User: The target is a MoaF-like domain-containing protein: MNTTSKKFYTNSRLKIKMNAIVLEMLFETENKMSFTIIDGGGKIENGYTETVETKVTELRTNLFLITWKEISGTTISQIHDLENKLVYTNITMTNGKFYQTTGTIITHNPY

The starting minibinder is: GELRRARDRAWRLLEPLLQFQDGREARRARRSFRRALRREARTPEDVRRILHRTYAIYGPTALLVSPGDEVER

Folding the sequences together gives this model.
């Protein structure tokens, strides 16, 4: 079985800005990602990190859908547009509140 | 001193998370956090650990958005 087609996004490291917050995402395996708050903007503790089980879908070259669920029950759908350096994020909380925001990719280290 | 400053800082960092909870849930979260601080916090590192645990329970990713990002009016 050839596993090269499954190495997509693994070891990718992205620094992303969303509103006043800067975070780093490390895609550790095909279905595991850790994010770390680099600058919490006074709202989140710097250095907070969490590891989640992810599903990564390549929609086309340099365009990815990443989805995960947090322990709290919150679900996240996030699009990484690597060509335009944009991140579109949908967050749905268990209380029914739904948020959409656009952020930017500051850096992307694909290996 | 240093422990008291760490506790004060942790409370400030907890409050934004509570805006996403209803009043009953927010009151429960504050009580639980205060209890954890009393029982477990001996050092500033203990306070940070308790804050991070609370973050994981209540979903810190919501802090990445602003109120204006809500889709509902």
């Amino acid at each position: 079985m050839n596993t090269t087609s499954k190495k997509f996004y693994t070891n990718s490291r992205l620094k992303i800005k969303m509103n006043a917050i800067v975070l780093e995402m490390l895609f550790e395996t095909e279905n595991k990602m850790s994010f770390t708050i680099i600058d919490g903007g006074g709202k989140i503790e710097n250095g907070y990190t969490e590891t989640v089980e992810t599903k990564v879908t390549e929609l086309r070259t340099n365009l990815f859908l990443i989805t995960w669920k947090e322990i709290s029950g919150t679900t996240i759908s996030q699009i990484h547009d690597l060509e335009n350096k944009l991140v579109y994020t949908n967050i749905t909380m268990t209380n029914g509140k739904f948020y959409q925001t656009t952020g930017t990719i500051i850096t992307h280290n694909p290996y | 001193g240093e422990l008291r400053r760490a506790r004060d800082r942790a409370w400030r960092l907890l409050e934004p998370l509570l805006q996403f909870q209803d009043g009953r849930e927010a009151r429960r979260a504050r009580r639980s956090f205060r209890r954890a601080l009393r029982r477990e916090a001996r050092t500033p590192e203990d306070v940070r650990r308790i804050l991070h645990r609370t973050y994981a329970i209540y979903g810190p990713t919501a802090l990445l958005v602003s109120p204006g990002d809500e889709v509902e009016r």

Expert: All structures and binding effects here are computed predictions, not experimental measurements.

User: Binder Leu13 touches target Glu45, while binder Phe20 meets target Met93, Asn95 and Tyr99. Would Leu13Glu/Phe20Lys be a step backward?

Expert: Yes, predicted binding worsens sharply, so the starting design remains the reference, our best so far. No reliable binding mode emerges. Glu13 may repel target Glu45, though neither substitution is isolated.

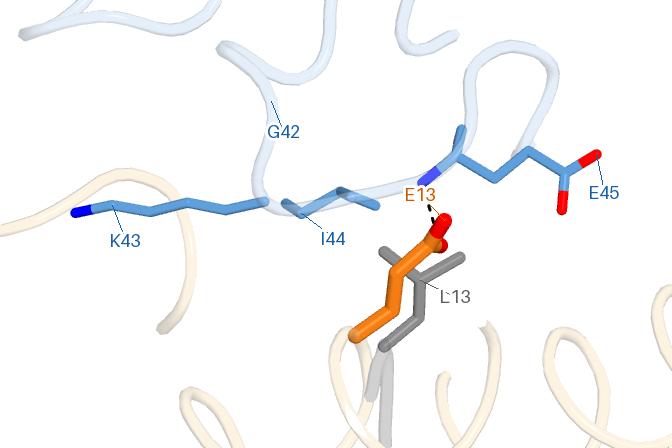
Leu13Glu beside target Gly42 to Glu45, with the old side chain gray, the new orange and the target blue. Only one of the repeated predictions is pictured each time, with dashes for its possible hydrogen bonds; the text follows the consensus of the predictions, so the two can differ.

User: Leu13 touches target Glu45, Ala62 touches target Met93, and Glu72 has no steady partner. Does Leu13Met/Ala62Leu/Glu72Arg gain or lose affinity?

Expert: Neither; predicted affinity is roughly conserved, and the reference stays. Met13 meets target Lys43 and Ile44, Leu62 spans target Ile91, Met93 and Tyr99, and Arg72 remains free. Broader contact brings no net benefit here.

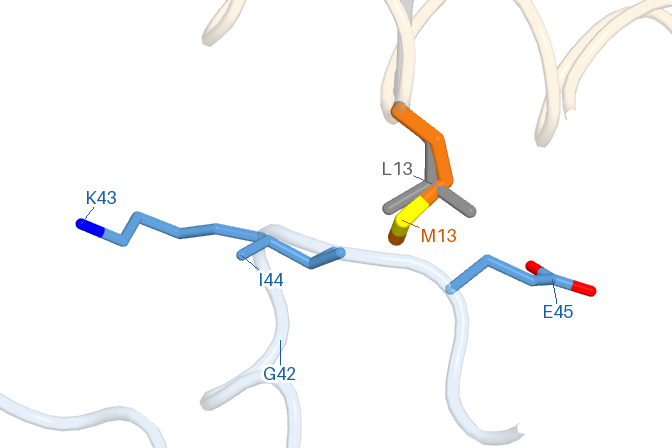
Leu13Met beside target Gly42 to Glu45.

User: Ile57 only grazes target Ser72. Judge Ile57Arg: does binding drop?

Expert: No, it is predicted to hold steady, leaving the reference unchanged. Arginine grazes the same serine, suggesting a tolerant peripheral position.

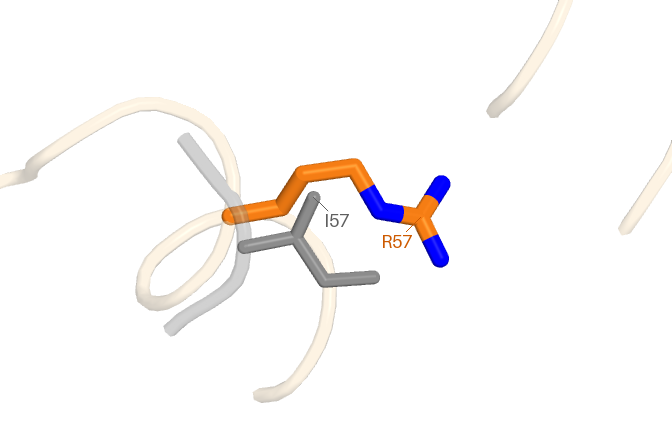
Ile57Arg, with no target residue close enough to draw.

User: Leu51, in helix 3, rests against target Glu45. Is Leu51Phe better, worse or the same?

Expert: Much worse in the prediction, with no dependable placement on the target. The rigid aromatic ring probably does not fit where leucine does.

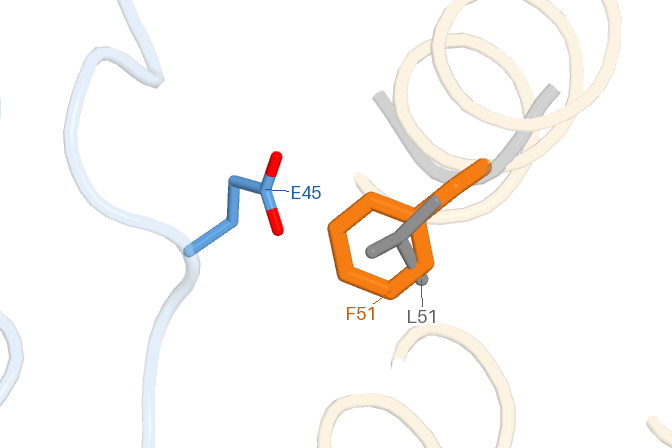
Leu51Phe overlaid on the earlier pose, near target Glu45.

User: Leu13, Pro60 and Ala62 touch target Glu45, Tyr48 and Met93, respectively. Would Leu13Met/Pro60Ala/Ala62Leu be a step backward?

Expert: No, a predicted step forward, and the new reference. Met13 meets target Lys43 and Ile44, Ala60 keeps target Tyr48, and Leu62 covers target Met93 and Tyr99. The earlier neutral variant also has Met13 and Leu62, so the difference lies in adding Pro60Ala or keeping Glu72. Alanine may let helix 4 settle better.

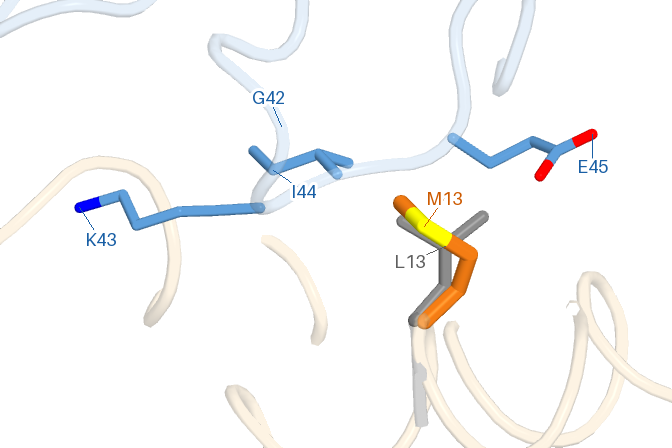
Leu13Met near target Gly42, Lys43, Ile44 and Glu45.

User: Phe20 contacts target Tyr99, Pro67 grazes it, and Val71 pairs backbones with target Phe98. Does Phe20Tyr/Pro67Val/Val71Leu gain or lose affinity?

Expert: It loses much of its predicted affinity. Tyr20 hydrogen-bonds to target Lys97 and Val67 meets target Tyr99, but Leu71 disengages and binder Leu64 loses several partners. Losing the pairing along the target strand plausibly contributes.

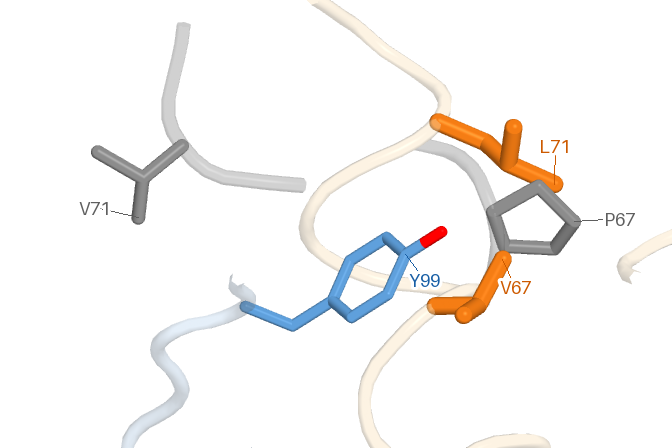
Val71Leu and Pro67Val near target Tyr99, with the old binder overlaid on the new pose.

User: Leu64 nestles against target Met18, Ile21 and Leu23; Gly59 skims target Glu70 and Ser72, and Pro67 target Tyr99. Judge Gly59Phe/Leu64Phe/Pro67Ala: does binding drop?

Expert: Yes, modelled binding drops steeply. The binder shifts: Phe64 reaches target Trp68, Thr89 and Ile91, Ala67 bonds to target Asn19 and Thr101, and Phe59 finds no steady partner. Binder Thr61 loses its hydrogen bond to target Glu70. Added bulk may displace helix 4.

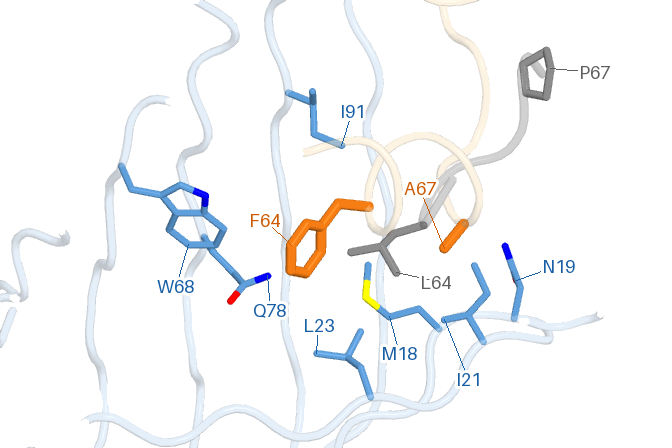
Leu64Phe and Pro67Ala near target Met18, Asn19, Trp68 and Ile91.

User: Ala56 makes a backbone hydrogen bond to target Tyr48, and Ile57 brushes target Ser72. Is Ala56Val/Ile57Val better, worse or the same?

Expert: About the same by prediction, so the reference stands. Both valines touch the target only lightly. Binder Arg48 gains packing against target Glu45 as Tyr55 loses it, perhaps an even trade.

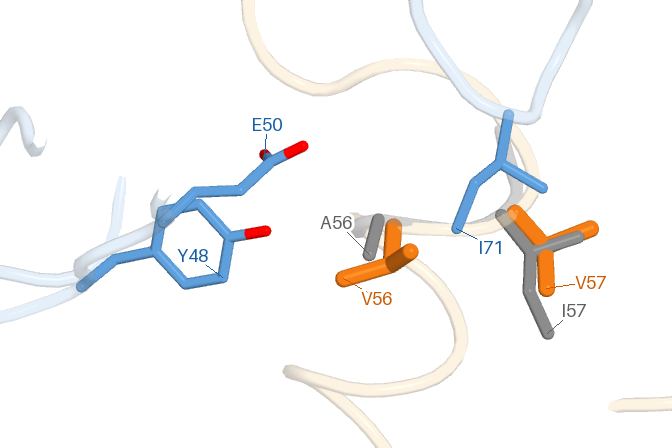
Ala56Val and Ile57Val near target Tyr48, Glu50 and Ile71.

User: Tyr55 lies against target Ile44, Glu45 and Tyr48, hydrogen-bonding to that glutamate's backbone. Leu64 occupies the hydrophobic patch around target Ile21. Would Tyr55Ile/Leu64Met be a step backward?

Expert: Yes, computed binding worsens greatly. Ile55 keeps target Ile44 and Tyr48 but lacks a hydroxyl for the hydrogen bond, while Met64 trades target Ile21 for Trp68. Either change could be responsible.

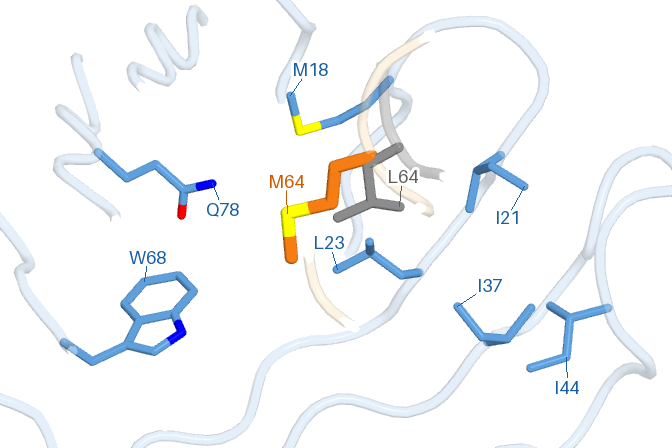
Leu64Met among target Met18, Ile21, Leu23 and Trp68.

User: Thr61 touches target Phe35 and hydrogen-bonds to target Glu70, which Gly59 skims. The binder's own Glu70 contacts target Lys97 and Tyr99. Does Gly59Ser/Thr61Tyr/Glu70Asp gain or lose affinity?

Expert: It is predicted to lose heavily, with no convincing complex. One possibility is that tyrosine is too large for threonine's polar niche.

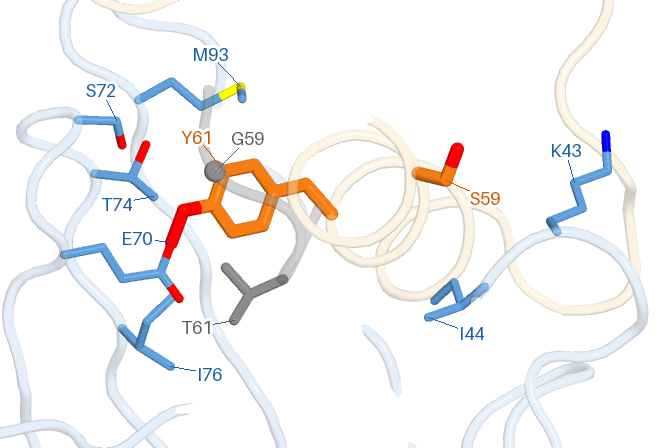
Thr61Tyr and Gly59Ser near target Ile44, Glu70, Ser72 and Thr74.

User: Gln21 grazes target Met93, Ala56 bonds to target Tyr48, and Asp69 to target Asn19 and Gln100. Judge Gln21Val/Ala56Trp/Asp69Gln: does binding drop?

Expert: Yes, expected binding falls sharply, and the binder's placement becomes uncertain. Tryptophan may crowd the target, or glutamine may upset aspartate's hydrogen bonding.

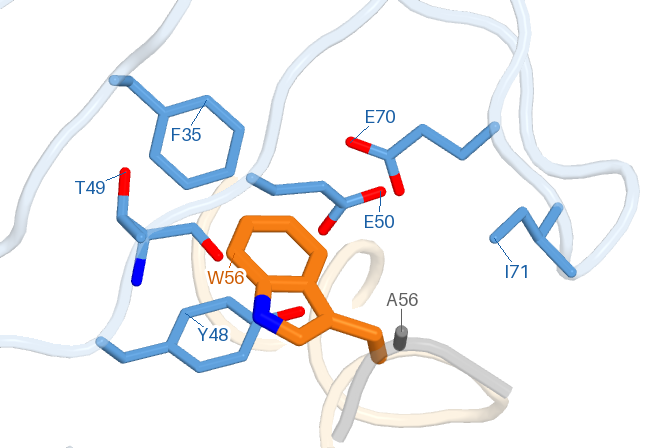
Ala56Trp overlaid on the earlier pose, near target Tyr48, Glu50 and Ile71.

User: Gln21 sits in a loop, just brushing target Met93. Is Gln21Lys better, worse or the same?

Expert: Better in the prediction, and it becomes the reference. Lys21 has no steady partner. Binder Ala56 gains a backbone hydrogen bond with target Ser72, while some packing fades, including Phe20 against target Tyr99. The contacts do not clearly explain the gain.

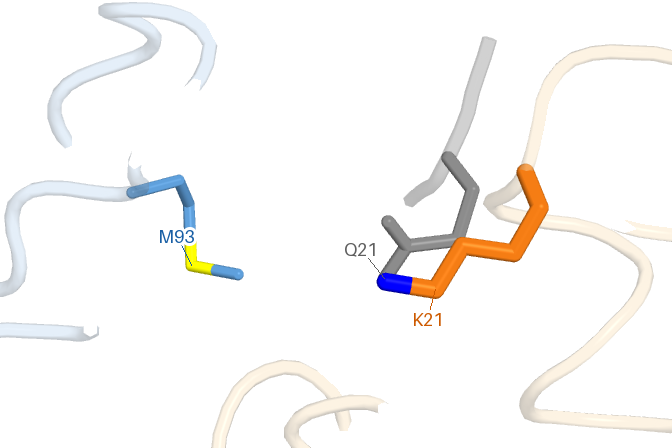
Gln21Lys near target Met93.

User: Tyr55 grips target Ile44, Glu45 and Tyr48, Leu62 covers target Met93 and Tyr99, and binder Glu70 shares that Tyr99. Would Tyr55Asp/Leu62Pro/Glu70Arg be a step backward?

Expert: Yes, a large predicted one, leaving no trustworthy binding mode. Aspartate puts negative charge near target Glu45 and proline may distort helix 4, but their effects cannot be separated from arginine's.

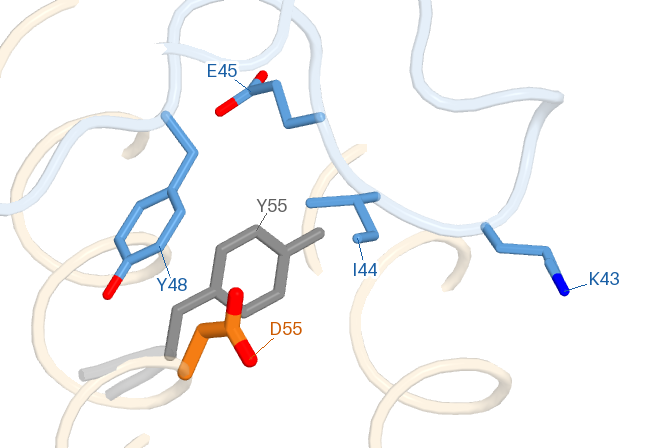
Tyr55Asp overlaid on the earlier pose, near target Ile44, Glu45 and Tyr48.

User: Met13 touches target Ile44 and Glu45, Pro16 target Lys43, and binder Glu70 target Tyr99. Does Met13Leu/Pro16Gln/Glu70Asp gain or lose affinity?

Expert: It loses predicted affinity severely and docks unreliably. Leu13 is tolerated in the starting design, so suspicion falls more on losing proline's compact ring or shortening the acid at position 70.

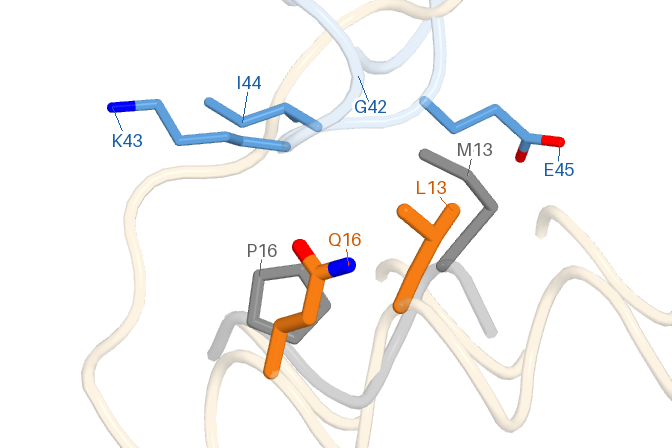
Met13Leu and Pro16Gln overlaid on the earlier pose, beside target Gly42 to Glu45.

User: Arg4 and Glu40, in helices 1 and 2, make no lasting target contact. Judge Arg4Ala/Glu40Arg: does binding drop?

Expert: No, computed binding holds steady, and the reference is retained. Neither replacement engages the target, which probably explains the indifference.

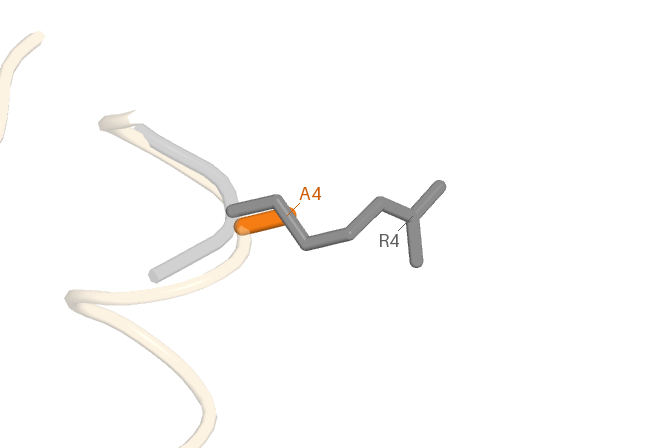
Arg4Ala, with no target residue close enough to draw.

User: Leu64 contacts target Met18, Asn19 and Ile21; Asp69 hydrogen-bonds to target Asn19, Gln100 and Thr101. Is Leu64Ile/Asp69Tyr better, worse or the same?

Expert: Far worse by prediction, without a credible complex. Tyrosine may disrupt the compact polar network, and isoleucine's branching near the backbone may suit the helix poorly.

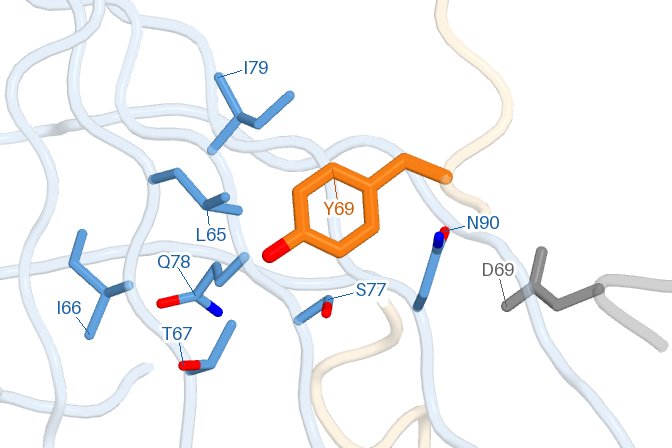
Asp69Tyr overlaid on the earlier pose, near target Ile66, Gln78 and Asn90.

User: Pro16 touches target Lys43, Arg48 skims target Glu45 to Gly47, and Asp69 bonds to target Asn19 and Thr101. Would Pro16Met/Arg48His/Asp69Leu be a step backward?

Expert: Yes, modelled binding worsens drastically, and no clear placement remains. Leucine cannot supply aspartate's side-chain hydrogen bonds, though the other substitutions may also hurt.

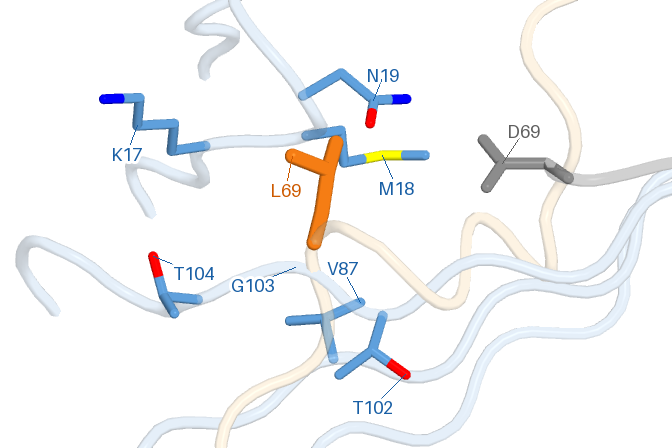
Asp69Leu overlaid on the earlier pose, near target Lys17, Met18 and Asn19.

User: Phe20 now lacks a steady partner, and Ile57 still grazes target Ser72. Does Phe20Arg/Ile57Arg gain or lose affinity?

Expert: It gains predicted affinity and becomes the reference. Arg20 only brushes target Tyr99, and Arg57 target Ser72, but binder Ala56, Val65 and Glu70 pick up target Ile71, Thr101 and Lys97, respectively. Ile57Arg alone is neutral in the starting design, hinting that replacing the idle hydrophobic ring helps, though that is not isolated.

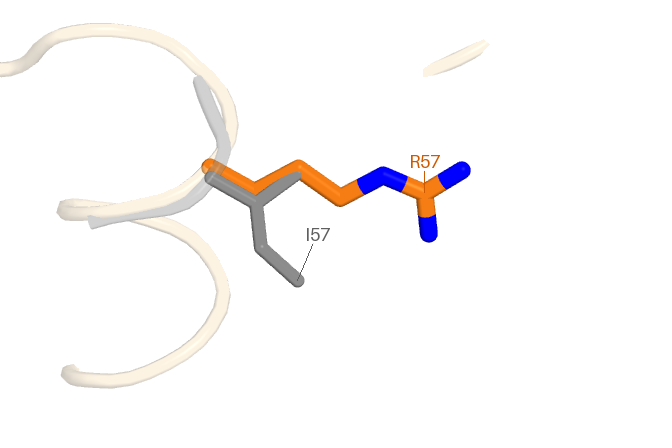
Ile57Arg, without any target residue in drawing range.

User: Arg48 now forms a salt bridge with target Glu45 and bonds to target Asn46's backbone; Pro16 touches target Lys43. Judge Pro16Ile/Arg48Val: does binding drop?

Expert: Yes, predicted binding plunges, with no reliable arrangement. Valine cannot form the salt bridge, but every variant replacing Pro16 also fares badly, so either loss may matter.

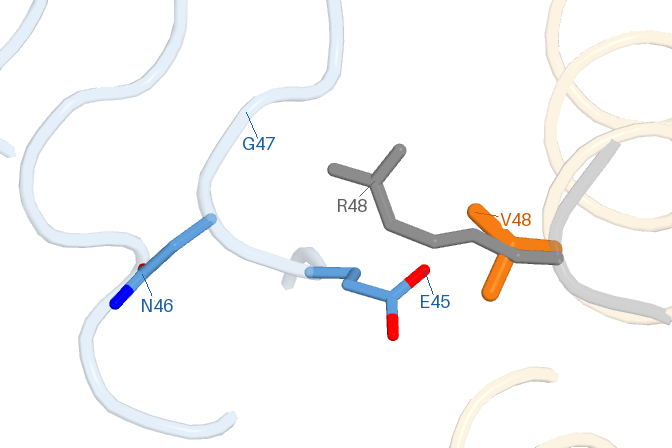
Arg48Val overlaid on the earlier pose, near target Glu45, Asn46 and Gly47.

User: Which design is best overall?

Expert: The one carrying Leu13Met/Phe20Arg/Gln21Lys/Ile57Arg/Pro60Ala/Ala62Leu, predicted to bind far better than the start, with a confidently modelled interface: GELRRARDRAWRMLEPLLQRKDGREARRARRSFRRALRREARTPEDVRRILHRTYARYGATLLLVSPGDEVER

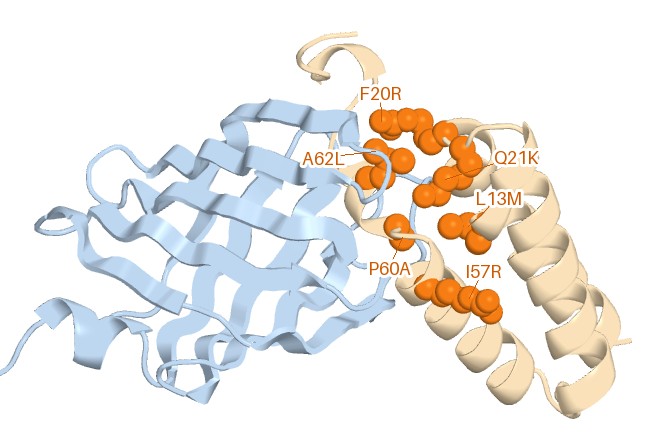
The final complex, with the target pale blue, the binder pale orange and substituted side chains as orange spheres.

User: What does this target want from a binder?

Expert: Around target Lys43 to Tyr48, the predictions favor nonpolar packing from binder Met13, Pro16 and Leu51, a positive Arg48, and hydrogen-bonding rings at His52 and Tyr55. In helix 4, they favor a small Ala60, a polar Thr61 facing target Glu70, and leucines at 62 to 64 against target Met93, Ile44 and Met18. In the binder's tail, Asp69 supplies hydrogen bonds and Val71 pairs with the target strand at Phe98. Basic residues suit peripheral binder positions 20, 21 and 57.

The predictions most directly discourage phenylalanine at binder position 51. From combined substitutions, and so less certainly, they also argue against acids near target Glu45, bulky aromatics at binder positions 56, 59, 61 and 64, proline at 62, and replacing binder Pro16, Tyr55, Asp69 or Glu70.